Redesigning a minibinder against FliW

The target is flagellar biosynthesis protein FliW from Arcobacteraceae, or possibly one domain of it: MYKVVLPILGFENVETLEIEKLDDLMSFLILGEKTKMSVVNIDGLSKVSFDFQIDEDVLEKLKIKSRDDFNIYFSVVSQNPVEYSIINLVSPIFINEKEKLIGQYVTSEKVEPYLASINKCSTIQ

The starting binder has 84 residues: MSIWQRFGRSLRKLLERVPNITEEQKRRIDEYLKKFAEDTITVEDMEEFIELLKEILEANPGDEYLDTAIALVAALRAIKKAEQ

A model of the two together, with the target as the first chain:
Amino acid sequence: MYKVVLPILGFENVETLEIEKLDDLMSFLILGEKTKMSVVNIDGLSKVSFDFQIDEDVLEKLKIKSRDDFNIYFSVVSQNPVEYSIINLVSPIFINEKEKLIGQYVTSEKVEPYLASINKCSTIQ
Amino acid sequence: MSIWQRFGRSLRKLLERVPNITEEQKRRIDEYLKKFAEDTITVEDMEEFIELLKEILEANPGDEYLDTAIALVAALRAIKKAEQ
Repeated sequence: MYKVVLPILGFENVETLEIEKLDDLMSFLILGEKTKMSVVNIDGLSKVSFDFQIDEDVLEKLKIKSRDDFNIYFSVVSQNPVEYSIINLVSPIFINEKEKLIGQYVTSEKVEPYLASINKCSTIQ
Repeated sequence: MSIWQRFGRSLRKLLERVPNITEEQKRRIDEYLKKFAEDTITVEDMEEFIELLKEILEANPGDEYLDTAIALVAALRAIKKAEQ
């Protein structure tokens, strides 16, 4: 059971959730009885780099004191038709496994909400 | 291990959970997954793979793992196309 400390876009009413792990790369957020969200661990996207700072209030809400306290995930955004689906690199999901905390960090600028390039999306001034 | 090789392994795990796949479809899936594993998968390969998975979806309407696999291949195609 994970506590949601920063709202997940589209699921702002969800205060707690379970996580079903598929492998070291993919997991599912169980957001409701019939609602799953697929997420991908950033460590599996070796070409993605973060060089922007995480807001201090986000760190406090997630109880993050060091890099060992969290992992970063990106949602797979299903579309209709499904072949237009994308990976959302602009609103990463942070998970503190030790504290069982989860939150979505919504970046406000400079990155396409869907991919043109992983390297381009990781460059935030 | 490249992101293509890693995602290919995830795709195999997803598709193993889908019940109604013919033996011929399994052979075709294995061909695409091999290209992921060998780091030789192309945009065109992924487009063909999506069409195969949509055929399989007709026999598995509403299957969550298949829907996820299709969405993942579509997202990966977009990533690779953007790199070109």

Every structure and binding outcome described here comes from computation rather than experiment.

Round 1. Q: What's the binding outcome of F7R+K13Y+E83R? A: A large predicted reduction. In the starting binder's helix 1, F7 rests against target L25, V40 and L45, and K13 against target L22 and D23. The binder's E83, in helix 4, only grazes target K47. The variant cannot be placed reliably, so its contacts are unknown. Putting charged arginine into a hydrophobic patch is a plausible cause, though any of the changes could contribute. The starting design remains the incumbent.

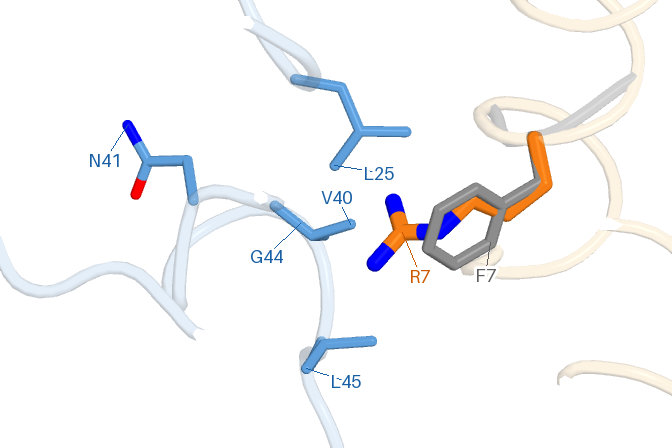
F7R, overlaid on the earlier pose, with the old side chain gray, the new one orange and target residues, including L25, V40 and L45, blue. Throughout, dashed lines are the polar contacts of just the one model drawn; only those that persist from model to model count as bonds in the text.

Round 2. Q: Is the R77Y variant worth pursuing for binding? A: Not for binding, which is predicted to be about unchanged. Neither arginine nor tyrosine at this helix 4 position keeps a steady hold on the target. The pose shifts and binder L14 meets target F28, but with no clear benefit, so the change is dropped.

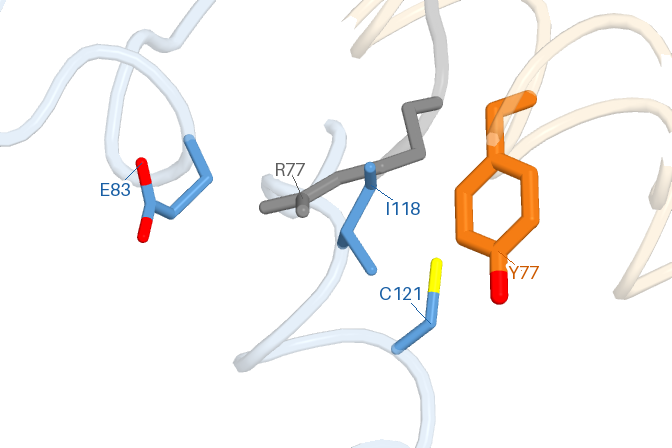
R77Y, shown with target E83, I118 and C121.

Round 3. Q: Is A75I harmful or helpful? A: Helpful, according to the prediction. Alanine at this helix 4 site contacts only target I87, whereas isoleucine spans S85, I86 and I87. The larger, branched hydrocarbon probably fills space along this loop that a methyl group leaves open. Elsewhere, binder L14 and R17 settle against target F28 and L22 respectively, and binder Y65 gains a hydrogen bond to target E20. A75I is carried forward.

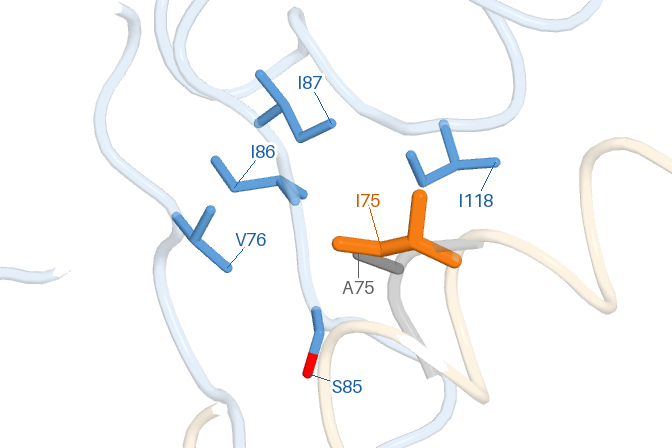
A75I, shown with target V76, S85, I86 and I87.

Round 4. Q: Assume I3M+A78R is introduced. Is binding predicted to drop? A: No, it's predicted to rise. In binder helix 1, I3 only brushes target G44 and S46, while the longer, flexible methionine lies against G44 and K47. In helix 4, A78 has no lasting contact, while arginine hydrogen-bonds to the backbone of target E83 and S85 and touches S122. Arginine's reach and hydrogen-bond donors suit a loop's exposed carbonyls, but either change could supply the gain. Both join the incumbent, although binder A71 loses contact with target S78.

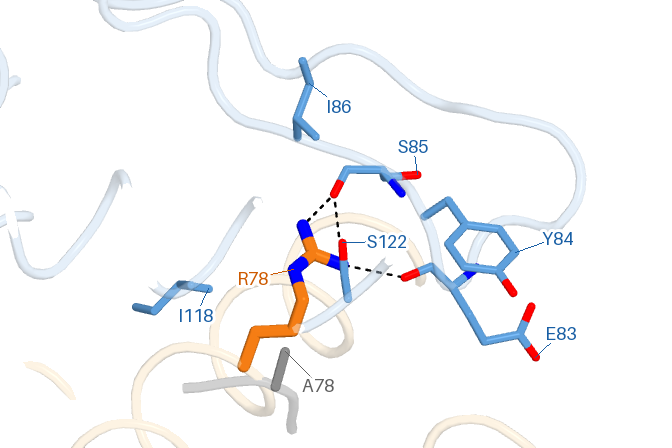
A78R, shown with target E83, Y84, S85 and S122.

Round 5. Q: What's the verdict on R6Y+T68S+A71L? A: Unfavourable, with much weaker predicted binding. The incumbent's R6, in helix 1, leans on target L25 and hydrogen-bonds to the backbone of D43. In its helix 4, T68 sits against target F28 and S38, and A71 skims target V76, S78, V82 and S85. No dependable pose emerges for the variant. Losing arginine's bond, removing threonine's methyl group or crowding the interface with leucine might each matter. None is kept.

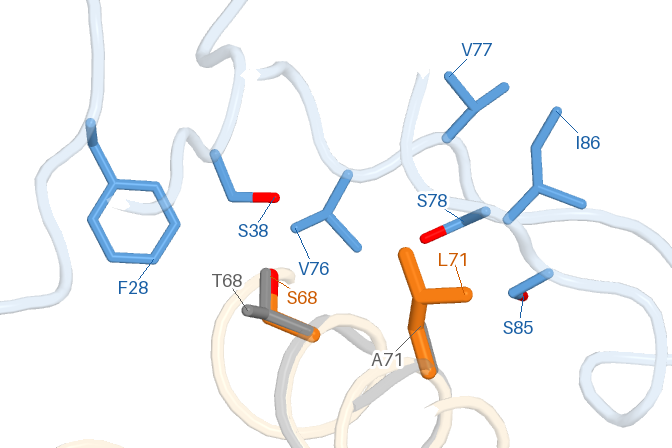
A71L+T68S, overlaid on the earlier pose, with target F28, S38, V76 and S78.

Round 6. Q: What's the binding outcome of R17K+L57R? A: No meaningful shift is predicted. In binder helix 1, lysine preserves R17's contact with target L22 but loses its salt bridge to target E20. Position 57, in helix 3, has no stable target partner as either residue. The salt bridge therefore seems dispensable, as charge pairs exposed to water often are. The incumbent stands.

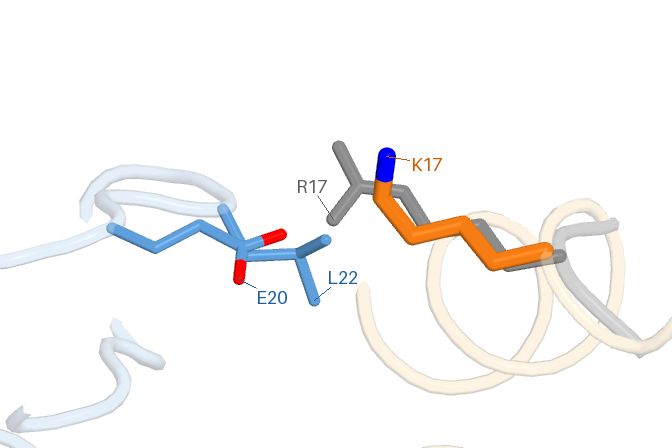
R17K, shown with target E20 and L22.

Round 7. Q: Is the K13Y+I75A+R78E variant worth pursuing? A: No, it's predicted to bind far worse. In binder helix 1, Y13 keeps target L22 but lets go of D23. In helix 4, A75 no longer reaches target S85, and E78 trades the backbone bonds to target E83 and S85 for contact with Y114. Charged glutamate cannot donate hydrogen bonds as arginine does. Binder L14's packing and R17's salt bridge also disappear. New contacts from binder F7 to target L45 and from binder R77 to the target's E83 backbone apparently cannot compensate, and the set is discarded.

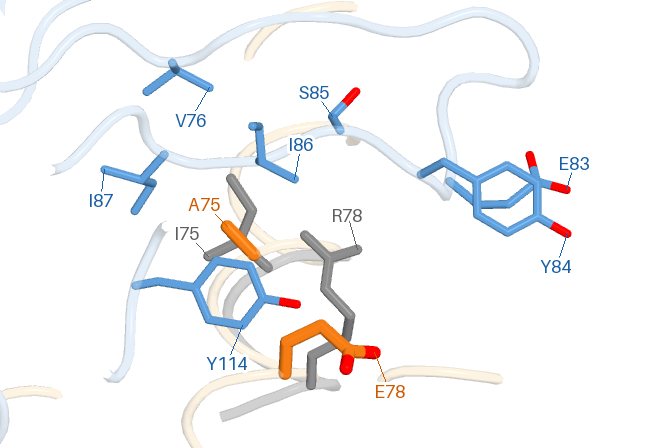
I75A+R78E, shown with target E83, S85, I86, I87 and Y114.

Round 8. Q: Is I75G harmful or helpful? A: Very harmful, by prediction. Without a side chain, this helix 4 position hardly reaches target S85, I86 and I87. Binder R6, F7 and L14 each lose a contact, while S10, K54 and A74 gain some. Because the change comes alone, it shows that position 75 matters, probably through hydrophobic packing, though glycine may also loosen the helix. Isoleucine stays.

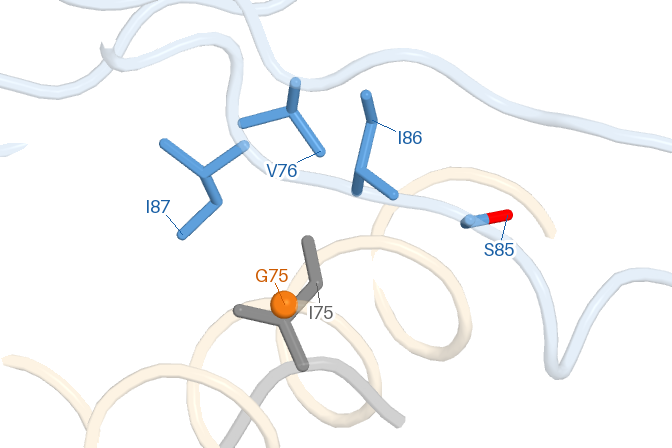
I75G, shown with target V76, S85, I86 and I87.

Round 9. Q: Assume W4Y+L57R+I70A is introduced. Is binding predicted to drop? A: No, it's predicted to rise. In binder helix 1, Y4 gives up tryptophan's faint contact with target K47. In helix 3, R57 now grazes target N80 and V82, and in helix 4, A70 retains little of isoleucine's contact with V82. These local effects do not explain the gain. Elsewhere, however, binder F7 meets target L45, binder K54 meets target V82, and binder D67's backbone hydrogen-bonds to target S78. Trimming bulky residues may let the binder seat more closely. All three changes are carried forward.

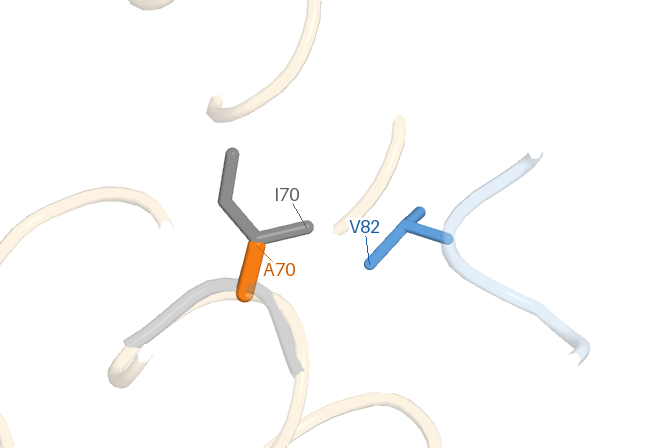
I70A, shown with target V82.

Round 10. Q: What's the verdict on K13R? A: Neutral, with predicted binding about unchanged. Arginine at this helix 1 position lies along target L22 and D23, as lysine does, and adds a salt bridge to D23. The attraction may be offset by the cost of stripping water from the charges. The incumbent keeps lysine.

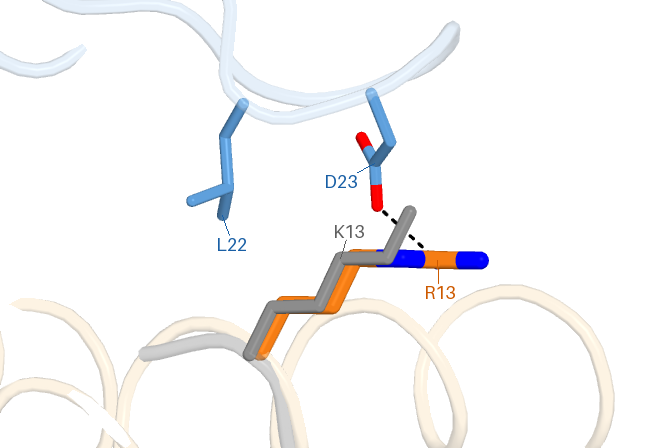
K13R, shown with target L22 and D23.

Round 11. Q: What's the binding outcome of R78K? A: No meaningful shift in the prediction. From helix 4, lysine hydrogen-bonds to the backbone of target E83 and S85, just as arginine does. This suggests that the loop accepts either long, positively charged donor. R78 is retained.

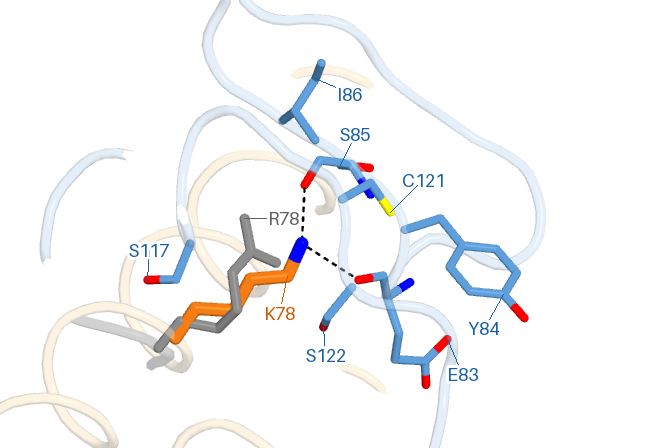
R78K, shown with target E83, Y84, S85 and S122.

Round 12. Q: Is the E64A variant worth pursuing? A: Not for binding, which is expected to stay level. Both glutamate and alanine at this helix 4 position touch target K36. The starting design has a salt bridge here, but the incumbent shows only packing, which may be why removing the charge costs so little. The change is not adopted.

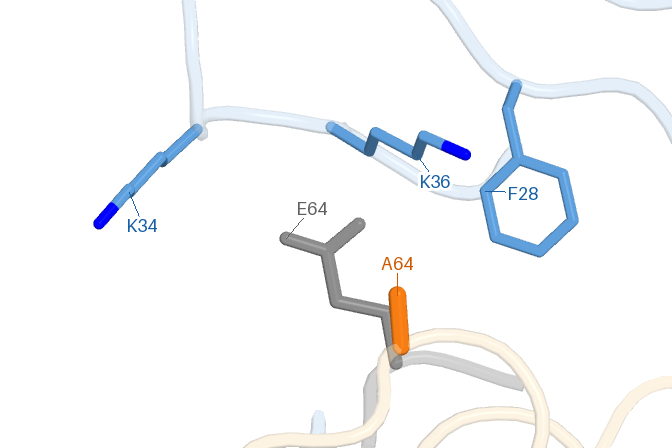
E64A, shown with target F28, K34 and K36.

Round 13. Q: Is D67L harmful or helpful? A: Neither, as modelled. This helix 4 residue hydrogen-bonds to target S78 through its own backbone, and leucine does the same. That probably explains why swapping an acidic side chain for a greasy one makes little difference. The incumbent is unchanged.

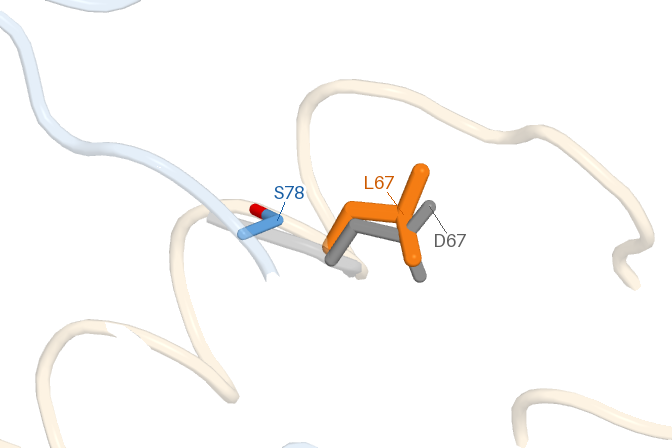
D67L, shown with target S78.

Round 14. Q: Assume E51M+K54R+I75V is introduced. Is binding predicted to drop? A: No, it's predicted to stay level. In binder helix 3, M51 removes a negative charge near target E83, while R54 preserves lysine's salt bridge to that residue and its contact with target V82. In helix 4, V75 holds target I86 and I87 but loses S85. Binder M3 and the binder's own E83 both pick up target K47. Relief of repulsion might balance the smaller side chain at 75, or each change might matter little. None is carried forward.

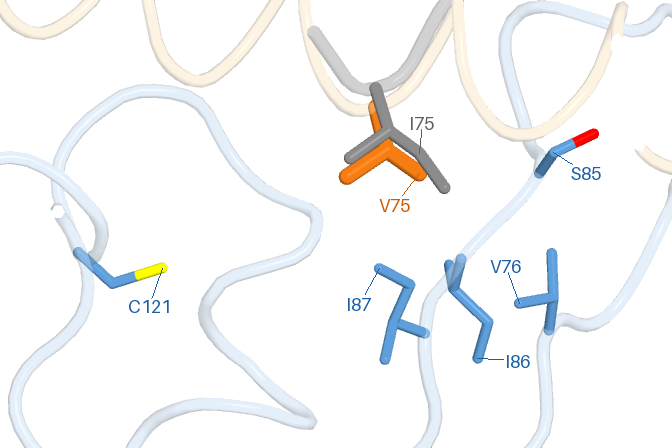
I75V, shown with target S85, I86 and I87.

Round 15. Q: What's the verdict on F7Y+A71I+I75L? A: Unfavourable, with far weaker computed binding. In binder helix 1, Y7 exchanges target L45 for M26 and brings a hydroxyl into a mostly nonpolar patch. In helix 4, I71 adds target V76, V82 and S85 to alanine's contact with S78, while L75 keeps only I87. Binder R17 and K54 lose packing, and D67 loses its backbone bond. Bulk at 71 may prop the surfaces apart, and leucine's branching may fit 75 poorly, but the effects cannot be separated. The incumbent stays.

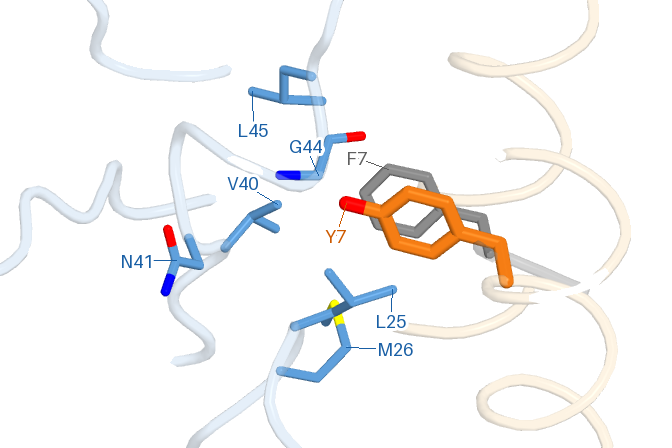
F7Y, shown with target L25, M26, V40 and L45.

Round 16. Q: What's the binding outcome of S10A+R78M? A: A predicted reduction. In binder helix 1, alanine lacks the hydroxyl that bonds S10 to target D23. In helix 4, methionine rests on target L115 instead of bonding to the backbone of E83 and S85. Both changes remove hydrogen-bond donors, so either could account for the decline, which comes despite a new contact between binder E83 and target K47. Neither is kept.

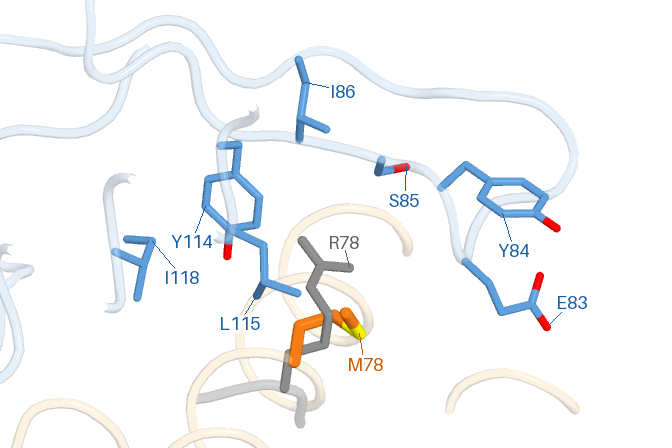
R78M, shown with target E83, S85 and L115.

Round 17. Q: Is the R6V+A71Y variant worth pursuing? A: No, it's expected to bind much worse. In binder helix 1, V6 still touches target L25 but cannot make arginine's bond to the D43 backbone. In helix 4, Y71 spreads beyond target S78 onto V76, V82 and S85. Binder R78 gains target Y84, yet binder F7, R17 and K54 each lose a contact. As in round 15, a large residue at 71 may act as a wedge, although the lost bond could also contribute. The pair is set aside.

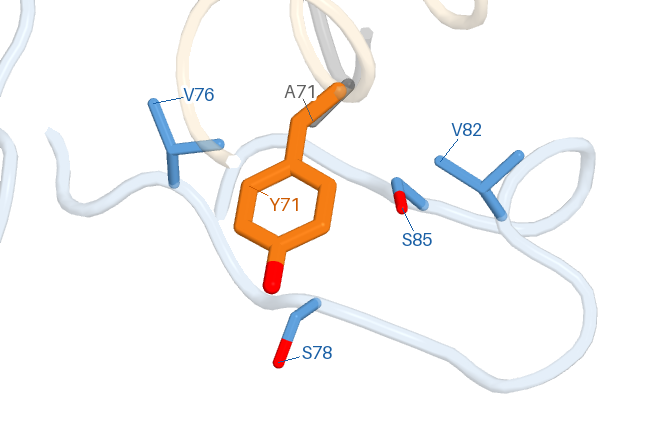
A71Y, shown with target V76, S78, V82 and S85.

Round 18. Q: Is M3Y+S10F+I79W harmful or helpful? A: Strongly harmful, the prediction says. In binder helix 1, M3 by now rests on target L45, and tyrosine adds K47. Binder F10 replaces serine's hydrogen bond with packing against target L22, D23 and M26. In helix 4, W79 reaches target I87, where isoleucine has no steady partner. Meanwhile, binder F7 loses target G44 and L45, suggesting that the added rings disturb the existing fit. The incumbent remains.

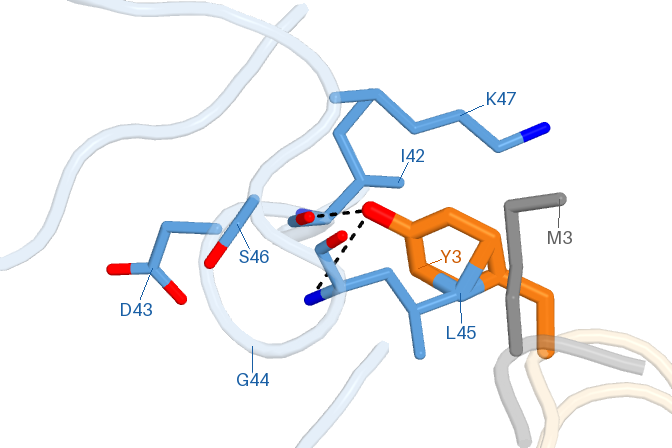
M3Y, shown with target G44, L45 and K47.

The best design overall comes from round 9. It carries I3M+W4Y+L57R+I70A+A75I+A78R and is predicted, with a confidently modelled interface, to bind far better than the start: MSMYQRFGRSLRKLLERVPNITEEQKRRIDEYLKKFAEDTITVEDMEEFIELLKEIREANPGDEYLDTAAALVAILRRIKKAEQ

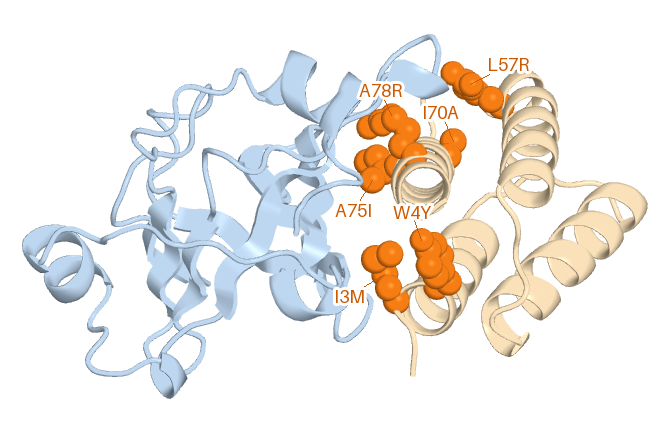
The final complex, with the target pale blue, the binder pale orange and side chains that differ from the start as orange spheres.

The predictions favour a binder that grips FliW mainly through helices 1 and 4. The clearest preference is for a beta-branched hydrophobic residue at binder position 75, against target S85 to I87: isoleucine, with valine tolerated alongside other changes. Position 78 suits arginine or lysine, which can bond to the same loop's backbone. In helix 1, the favoured design sets phenylalanine at 7 against target L25, V40 and L45, methionine at 3 against L45, and donors at 6 and 10 towards target D43 and D23, though none of these positions is tested alone. Binder L14, Y65 and T68 cover target F28, and a positive residue at 54 pairs with target E83.

The predictions disfavour glycine at binder position 75 and, judging from combined changes, bulk at 71, polar groups at 7, and the loss of donors at 6, 10 or 78. Positions 13, 17, 64, 67 and 77 each tolerate a substitution without gaining from it. An extra salt bridge or a larger side chain is no guarantee of better predicted binding, especially when neighbouring residues lose their hold.